# Designing a minibinder for a nuclear transport factor 2 family protein

The target is a nuclear transport factor 2 family protein from the Terrabacteria group.

Target sequence: MANHEHIERLVRRQARAWEINDFDLAAEDWLPDGELIAPGGRWTLPELRSEMEGFHAGYSDLKVTVANVFCSRDGTQVAIEWLWEVTRRSDGERSTTHDAIIVDLAEGQIKSWREYFDPTSSVEAPS

Starting binder: MFFSRRSGSRGEFLRYLLEAIKRVAAKFDEEDLVKIIKIFAKVLKNKEEGAFDLFAEIVKKFKKK

In silico complex, binder last:
């Protein structure tokens, strides 16, 4: 079972990895068969590399603020609230989205990362 | 948040939230559950009025089991 300090470091590493476009840093916390689930799809861990690259091609100046981290009693689930603040490169618009995440851990590593945000969020691309 | 190729309907998104609530109801302390369901209600911008009450009812049902 993972302890709270391990989980807080894991969450901060994920946020930092996305902020600096460092997929290998993010991947350190994931099981090889881990998946990200969000409105509109599921992605395997290898697929997240190109998703992170695509994100940084369209957006800049990402700042992730971790507002809350909750650990389940048995250490197998984490609930996260974070704020995802970005600039859209196409027009320079700055926006912030609330994102809720439920993580399932196995052996202290990410087995599933489920994101919950309103799909009509201002961060969403217009296309 | 970066996964913006959406096309999922709001009904599909609400279904995902309800499944998340059922999952967390079994694993988290009641104090944390109240905070977690408030967060889920916040992410439903524009919003399901009564989302907090719906989620709270679901939590009570699963905690009584």
């Amino acid at each position: 079972m993972a302890n709270h300090e391990h989980i807080e470091r894991l969450v901060r590493r994920q946020a930092r990895a996305w902020e600096i476009n460092d997929f290998d840093l993010a991947a350190e916390d994931w099981l090889p068969d881990g998946e990200l689930i969000a409105p509109g799809g599921r992605w395997t861990l290898p697929e997240l590399r190109s998703e992170m690259e695509g994100f940084h091609a369209g957006y800049s100046d990402l700042k992730v603020t971790v507002a809350n981290v909750f650990c389940s009693r048995d250490g197998t689930q984490v609930a996260i609230e974070w704020l995802w603040e970005v600039t859209r490169r196409s027009d320079g618009e700055r926006s912030t989205t609330h994102d809720a995440i439920i993580v399932d851990l196995a052996e202290g590593q990410i087995k599933s990362w489920r994101e919950y945000f309103d799909p009509t969020s201002s961060v969403e691309a217009p296309s | 948040m970066f996964f913006s190729r959406r096309s999922g309907s709001r009904g599909e998104f609400l279904r995902y939230l309800l499944e998340a609530i059922k999952r967390v109801a079994a694993k988290f302390d009641e104090e944390d559950l109240v905070k977690i369901i408030k967060i889920f209600a916040k992410v439903l911008k524009n919003k399901e009025e009564g989302a907090f009450d719906l989620f709270a009812e679901i939590v009570k049902k699963f905690k009584k089991k």

All structures and binding effects described here, however plausible, are computed rather than measured.

## The binder's loops and second helix

Do the binder mutations Phe28→Leu, Ile39→Val and Phe40→Leu leave binding intact? No, predicted binding is severely impaired, and the starting design remains the incumbent. Originally, Phe28 lies against target Phe70, Cys71, Ser72, Gln77 and Val78, Ile39 against target Phe70 and Glu81, and Phe40 against target Ala100, Ile102 and Tyr116. The mutant has no reliable placement on the target. Shrinking all three side chains probably removes too much hydrophobic surface.

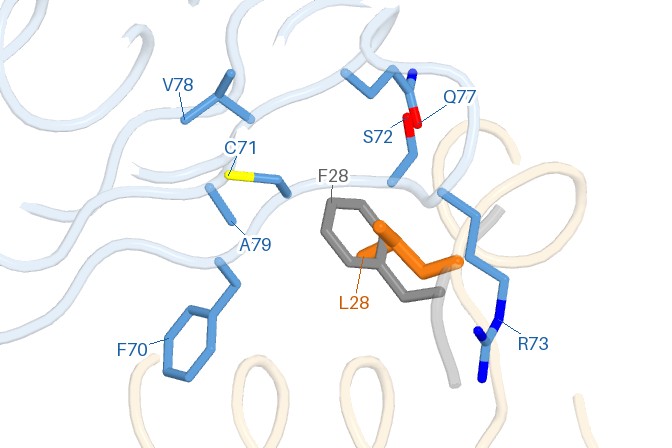
Binder Phe28→Leu near target Phe70, Cys71, Ser72 and Gln77, with the old side chain gray, the new one orange and target residues blue. Only one of the repeated predictions is pictured each time, with dashes for its possible hydrogen bonds; the description keeps to bonds found in a majority of the models.

Will Phe2→Val, Asp29→Glu and Lys35→Phe let the binder engage the target more strongly? No, about as strongly by prediction, so the incumbent stays. In the N-terminal loop, Val2 keeps target Trp18 and Leu36 but trades Phe55 and Trp84 for Trp43 and Glu51. Glu29 preserves the salt bridge to target Arg73, and Phe35 rests on target Phe70 as lysine does. These positions appear to tolerate some variety.

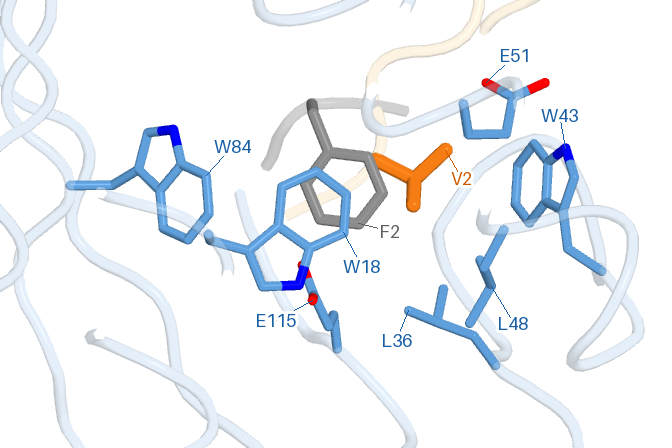
Binder Phe2→Val among target Trp18, Leu36, Trp43, Glu51 and Trp84.

Compared with the incumbent, does a version with Ala20→Gly and Val43→Gln bind better? Yes, predicted binding improves, and it becomes the incumbent. Gly20 in helix 1 gives up most of alanine's contact with target Tyr116. In helix 2, Val43 simply leans on target His98, whereas the longer, polar Gln43 hydrogen-bonds to it and reaches Tyr116. Glutamine is the likelier contributor, though it is not tested alone.

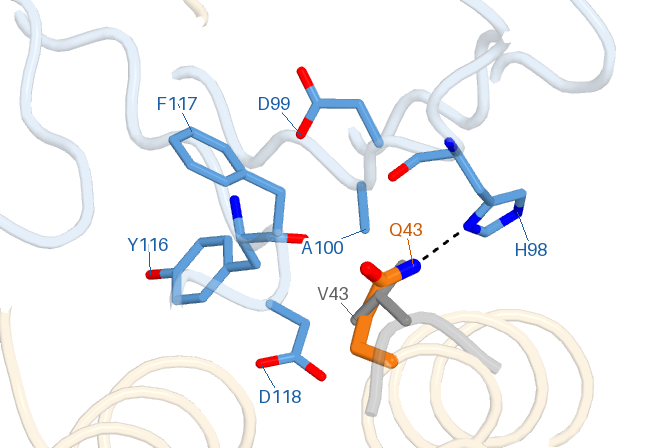
Binder Val43→Gln beside target His98 and Tyr116.

## The first helix and its neighbours

Does binding survive Arg6→His and Tyr16→Asp intact? No, it is predicted to weaken, and both are dropped. His6 turns a glancing contact with target Pro119 into a firmer one. In helix 1, however, Tyr16 hydrogen-bonds to the backbone of target Ile37 and Glu115 while fitting against Ala38, Pro39 and Tyr116. Asp16 only grazes Tyr116, and is probably too short to do either job.

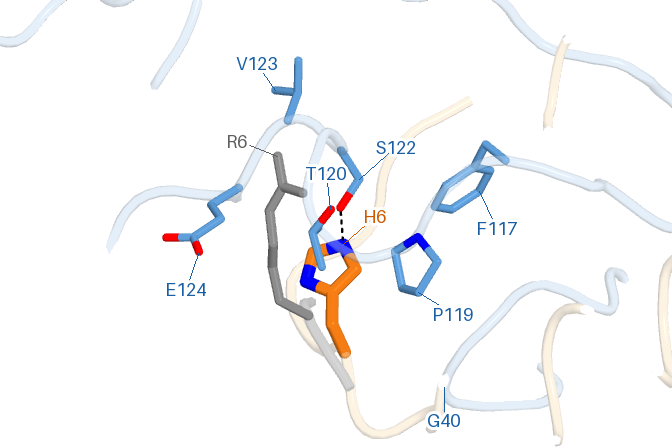
Binder Arg6→His near target Phe117, Pro119 and Val123.

Will the binder hold on more tightly with Phe3→Leu, Lys27→Arg and Phe28→Tyr? Yes, the modelled grip is stronger, and all three pass into the incumbent. Leu3 keeps target Phe55 but leaves Trp84 and Val86. Arg27 retains lysine's salt bridge to target Asp74 and hydrogen bond to Thr76, adding a backbone hydrogen bond with Arg73. Tyr28 preserves most of the ring's packing and hydrogen-bonds to target Gln77, while its backbone bonds to Arg73. This partly polar patch may suit a ring with a hydroxyl.

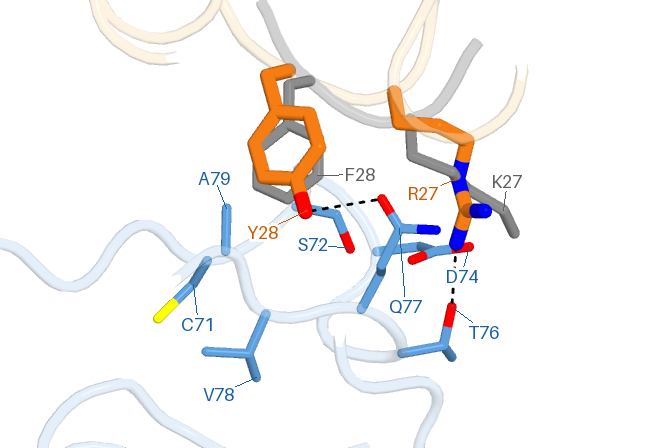
Binder Phe28→Tyr and Lys27→Arg beside target Ser72, Asp74, Thr76 and Gln77.

Is binding any better than the incumbent's with Phe13→Tyr, Arg23→Tyr and Asp29→Tyr? No, it declines sharply in the prediction, so none is kept. Tyr13 maintains the packing on target Pro39 and Phe117 through Pro119, adding hydrogen bonds to the target backbone. Tyr23 removes a positive charge near target Arg114 and hydrogen-bonds to Asp104, and Tyr29 settles on target Arg73. Binder Arg27 loses its salt bridge and Gln43 its contact with target Tyr116, but the contacts hardly explain so large a fall.

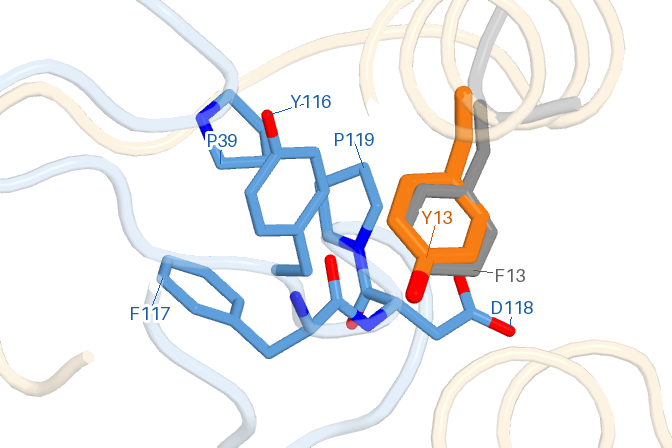
Binder Phe13→Tyr against target Pro39, Phe117, Asp118 and Pro119.

Do Tyr16→Phe and Phe40→Tyr leave binding unharmed? No, computed binding suffers, and the incumbent stands. Phe16 still lies on target Ala38, Pro39 and Tyr116 but, lacking a hydroxyl, cannot hydrogen-bond to the backbone of Ile37 and Glu115. Tyr40 touches the same target residues as Phe40 and gains no hydrogen bond. Either the missing hydroxyl or the unpartnered new one could be costly.

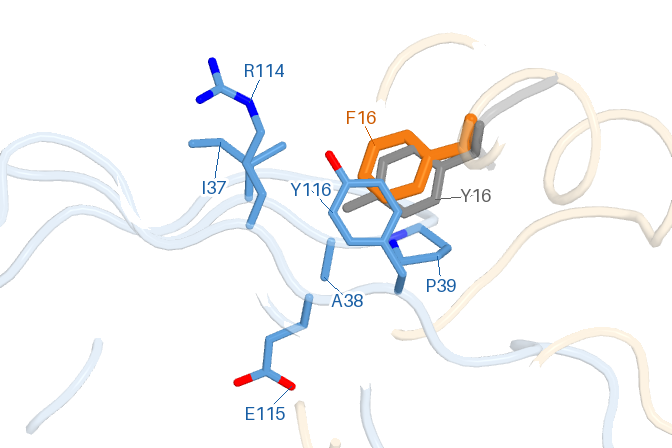
Binder Tyr16→Phe near target Ile37, Pro39, Glu115 and Tyr116.

## The N-terminal and central loops

Will Phe2→Pro, Asp29→Pro and Lys63→Arg strengthen engagement? Yes, the prediction is stronger, making this the incumbent. Pro2 keeps target Trp84 and exchanges Trp18 and Leu36 for Thr97 and Phe117, while binder Met1 picks up target Trp18 and Phe55. Pro29, like aspartate, only brushes target Arg73, and Arg63 in helix 3 brings a like charge near that residue. The repacked N-terminus may help, as may proline's stiffening of the loops.

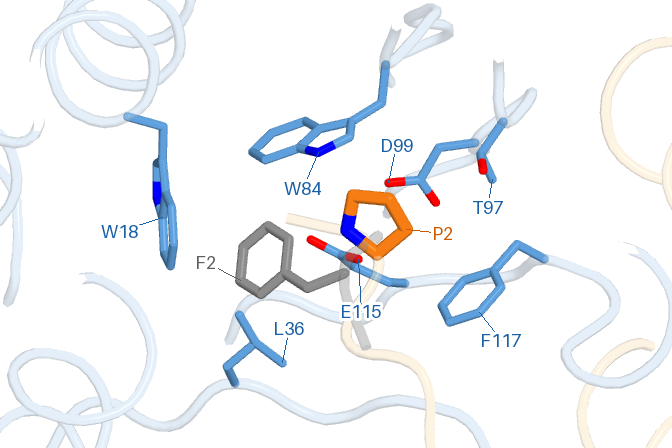
Binder Phe2→Pro among target Trp18, Leu36, Trp84, Thr97 and Phe117.

Does a version with Tyr28→Phe, Ile39→Leu and Phe40→Leu improve on the incumbent? No, predicted binding drops steeply, and it is discarded. Phe28 stays packed but forfeits tyrosine's hydrogen bonds to target Gln77 and the Ala79 backbone. Leu39 loses target Phe70, and Leu40 loses target Ala100 and Ile102, keeping only Tyr116. Since earlier designs dock with Phe28, the helix 2 mutations are the stronger suspects: shape seems to matter here as well as hydrophobicity.

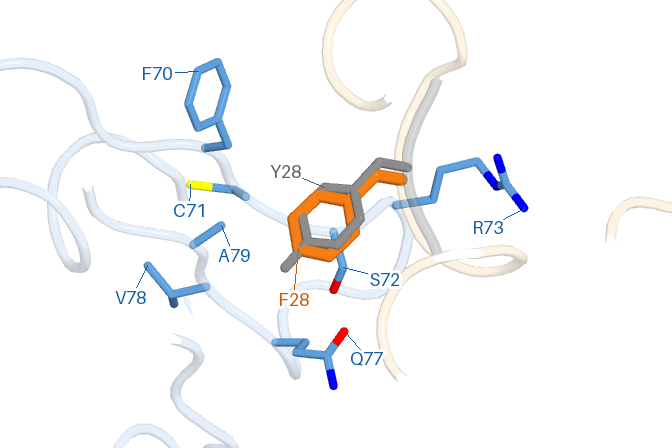
Binder Tyr28→Phe beside target Phe70, Gln77 and Ala79.

Is binding preserved with Ser4→Ala and Ser7→Lys? Yes, it is essentially untouched in the prediction, and the incumbent carries on. Ala4 rests on target Phe117, which serine only skims. Ser7 has no consistent partner, and Lys7 scarcely reaches target Pro119 and Thr120. In this arrangement of the loop, neither position seems to contribute much.

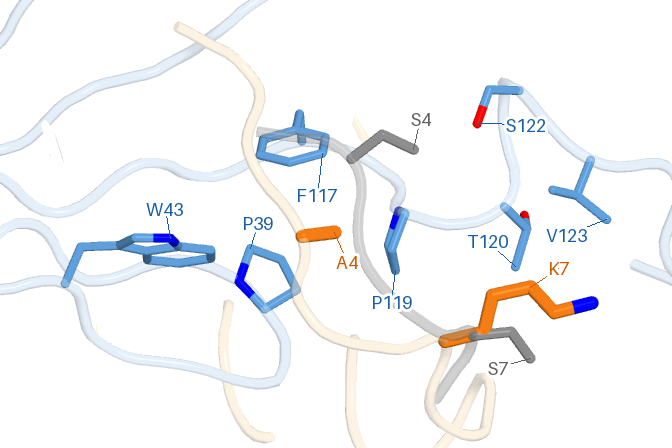
Binder Ser4→Ala and Ser7→Lys near target Phe117, Pro119 and Thr120.

Will Arg6→Leu, Tyr28→Thr and Arg63→Glu give a firmer hold on the target? No, a far weaker one is predicted, and all are set aside. Position 6 makes no lasting contact either way, and Glu63 removes the like charge near target Arg73 without forming a salt bridge. Thr28 abandons tyrosine's packing and hydrogen bonds, merely brushing target Arg73 and Gln77. A hydroxyl is probably of little use without the ring that fills this patch and carries it into reach.

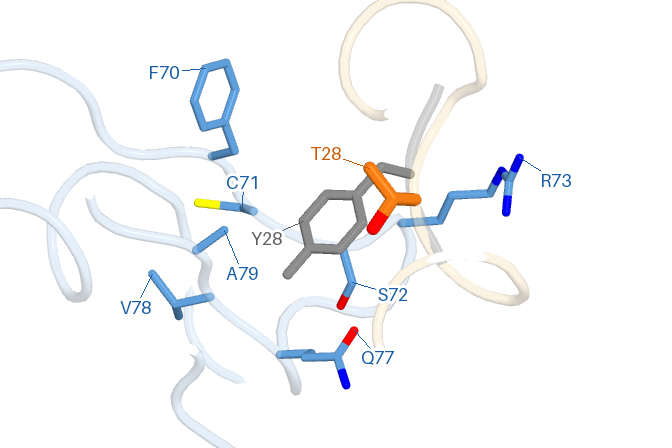
Binder Tyr28→Thr near target Phe70, Arg73, Gln77 and Ala79.

## The face formed by the two helices

Against the incumbent, do Phe13→Ile, Ile39→Thr and Lys42→Met improve binding? No, modelled binding declines, so they go no further. Ile13 keeps target Asp118 and Pro119 but loses Pro39 and Phe117. The smaller Thr39 no longer reaches target Phe70. Met42 still touches target His98 but, being uncharged, gives up the salt bridge to Glu81. Any of these losses could contribute.

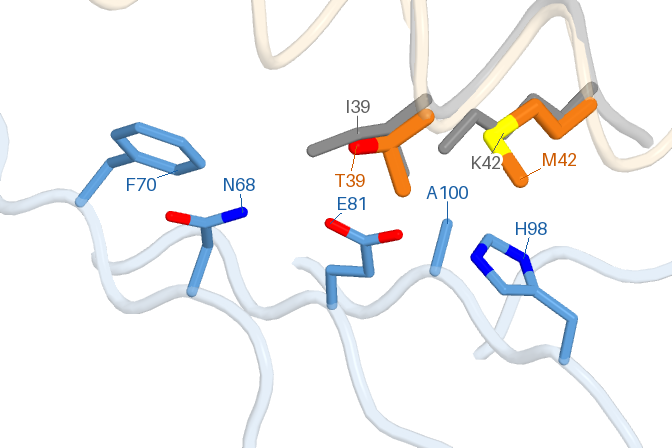
Binder Ile39→Thr and Lys42→Met near target Phe70, Glu81, His98 and Ala100.

Do Arg6→Lys, Phe13→Met and Phe40→Tyr leave binding intact? No, they are predicted to impair it, and the incumbent remains. Lys6 gains a contact with target Gly40, and Tyr40 again keeps phenylalanine's partners without adding a hydrogen bond. Met13 lets go of target Pro39 and Pro119, and nearby binder Tyr16 loses its bond to the target's Ile37 backbone. A flexible chain seems to span the two prolines less well than a flat ring.

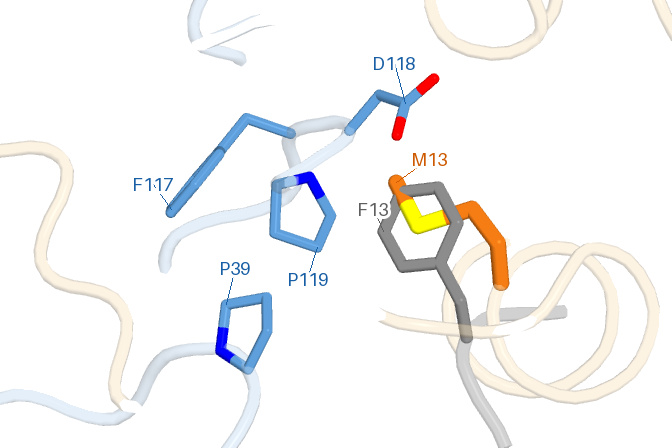
Binder Phe13→Met beside target Pro39, Phe117, Asp118 and Pro119.

## The loops and the target's aromatic patches

Will the binder engage more strongly with Pro2→Val, Gly8→Leu and Ala26→Thr? Yes, more strongly by prediction, and this becomes the incumbent. Val2 moves from proline's site to target Leu36, Trp43 and Glu51, while binder Met1 takes over target Thr97 and Phe117. Leu8 covers target Pro39 and Gly40, where glycine has no steady contact, and Thr26 loses a faint touch on target Arg73. Valine brings no net gain in its earlier trial, so the benefit may come from Leu8 or the changed context.

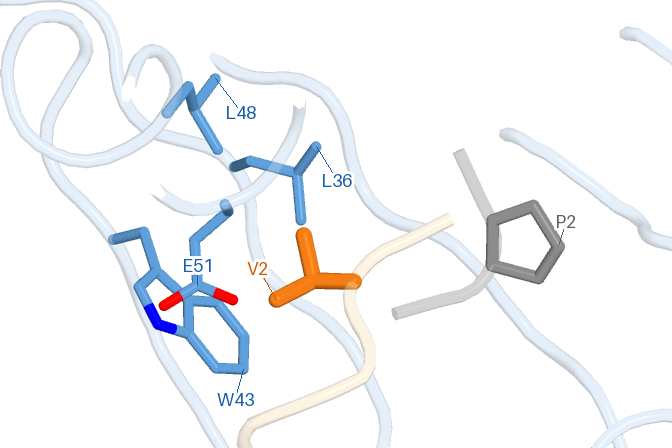
Binder Pro2→Val near target Leu36, Trp43 and Glu51, with the old binder laid onto the new pose.

Does binding improve on the incumbent's with Val2→Pro, Ser4→Ala and Ile21→Ala? No, the predicted binding is weaker, and the trial is dropped. Pro2 returns to target Trp84, Thr97 and Phe117, leaving Leu36 and Trp43. Ser4 hydrogen-bonds to target Glu51 in the current incumbent, which Ala4 cannot do, so a previously tolerated mutation may now carry a cost. Position 21 has no stable target contact, so any effect there is probably indirect.

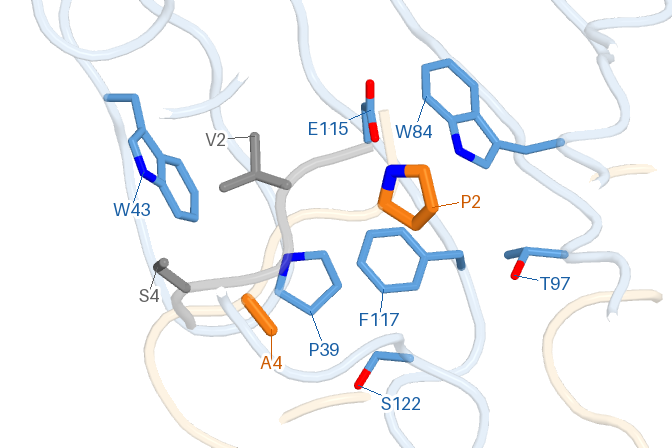
Binder Val2→Pro and Ser4→Ala near target Trp43, Trp84, Thr97 and Phe117, with the old binder laid onto the new pose.

Does binding withstand Tyr28→Phe, Ile39→Arg and Phe40→Thr? No, it is greatly impaired in the prediction, and the incumbent is kept. No dependable bound structure emerges. In the incumbent, Tyr28 hydrogen-bonds to target Gln77, Ile39 touches target Phe70, Glu81 and Ala100, and Phe40 touches target Ile102 and Tyr116. A charged and a small polar side chain probably suit this largely hydrophobic surface poorly, even with Glu81 nearby.

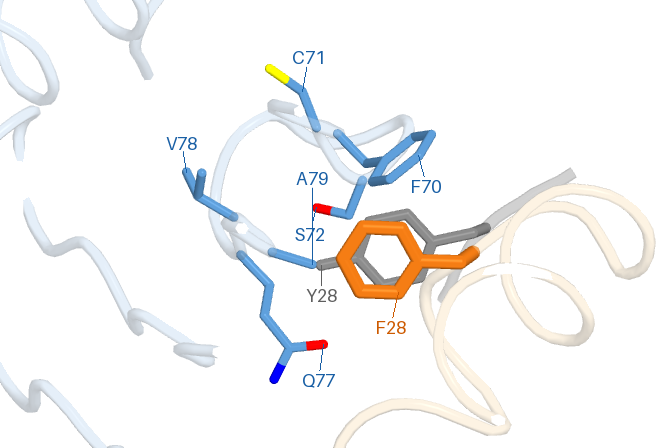
Binder Tyr28→Phe near target Phe70, Gln77 and Ala79.

## What this target wants

The best design overall is the incumbent formed by Pro2→Val, Gly8→Leu and Ala26→Thr. It is predicted to bind far better than the starting design, with a confidently modelled interface.

Final binder: MVLSRRSLSRGEFLRYLLEGIKRVATRYPEEDLVKIIKIFAKQLKNKEEGAFDLFAEIVKKFRKK

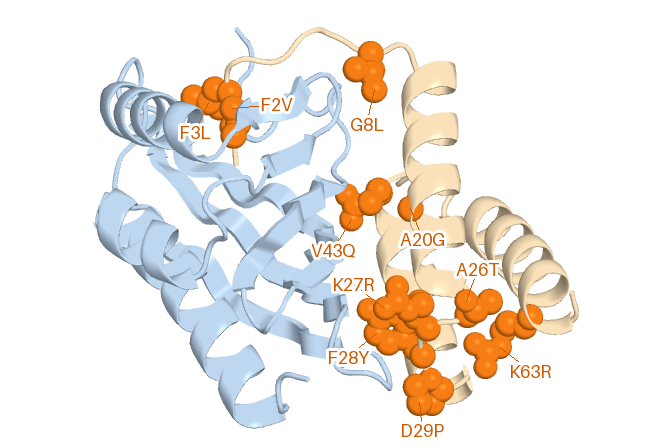
The final complex, with the target pale blue, the binder pale orange and the side chains that differ from the start as orange spheres.

Because mutations come in groups, each position's role is an inference. The predictions favor aromatic anchors on the binder: Phe13 between target Pro39 and Pro119, Phe40 on target Ile102 and Tyr116, and the hydrogen-bonding Tyr16 and Tyr28 at target Ile37/Glu115 and Gln77/Ala79 respectively. They also favor a branched, hydrophobic Ile39 against target Phe70.

Around these anchors, the favored binder pairs positive Arg27 and Lys42 with target Asp74 and Glu81, and polar Gln43 with target His98. Its N-terminal loop is more adaptable, with hydrophobic residues at positions 1, 2, 3 and 8 and Ser4 bonding to target Glu51.

The predictions argue against shrinking the anchors, replacing Ile39, or stripping the hydroxyl from Tyr16 or Tyr28. They also disfavor adding one to Phe13 or Phe40, even when the modelled contacts look as good or better.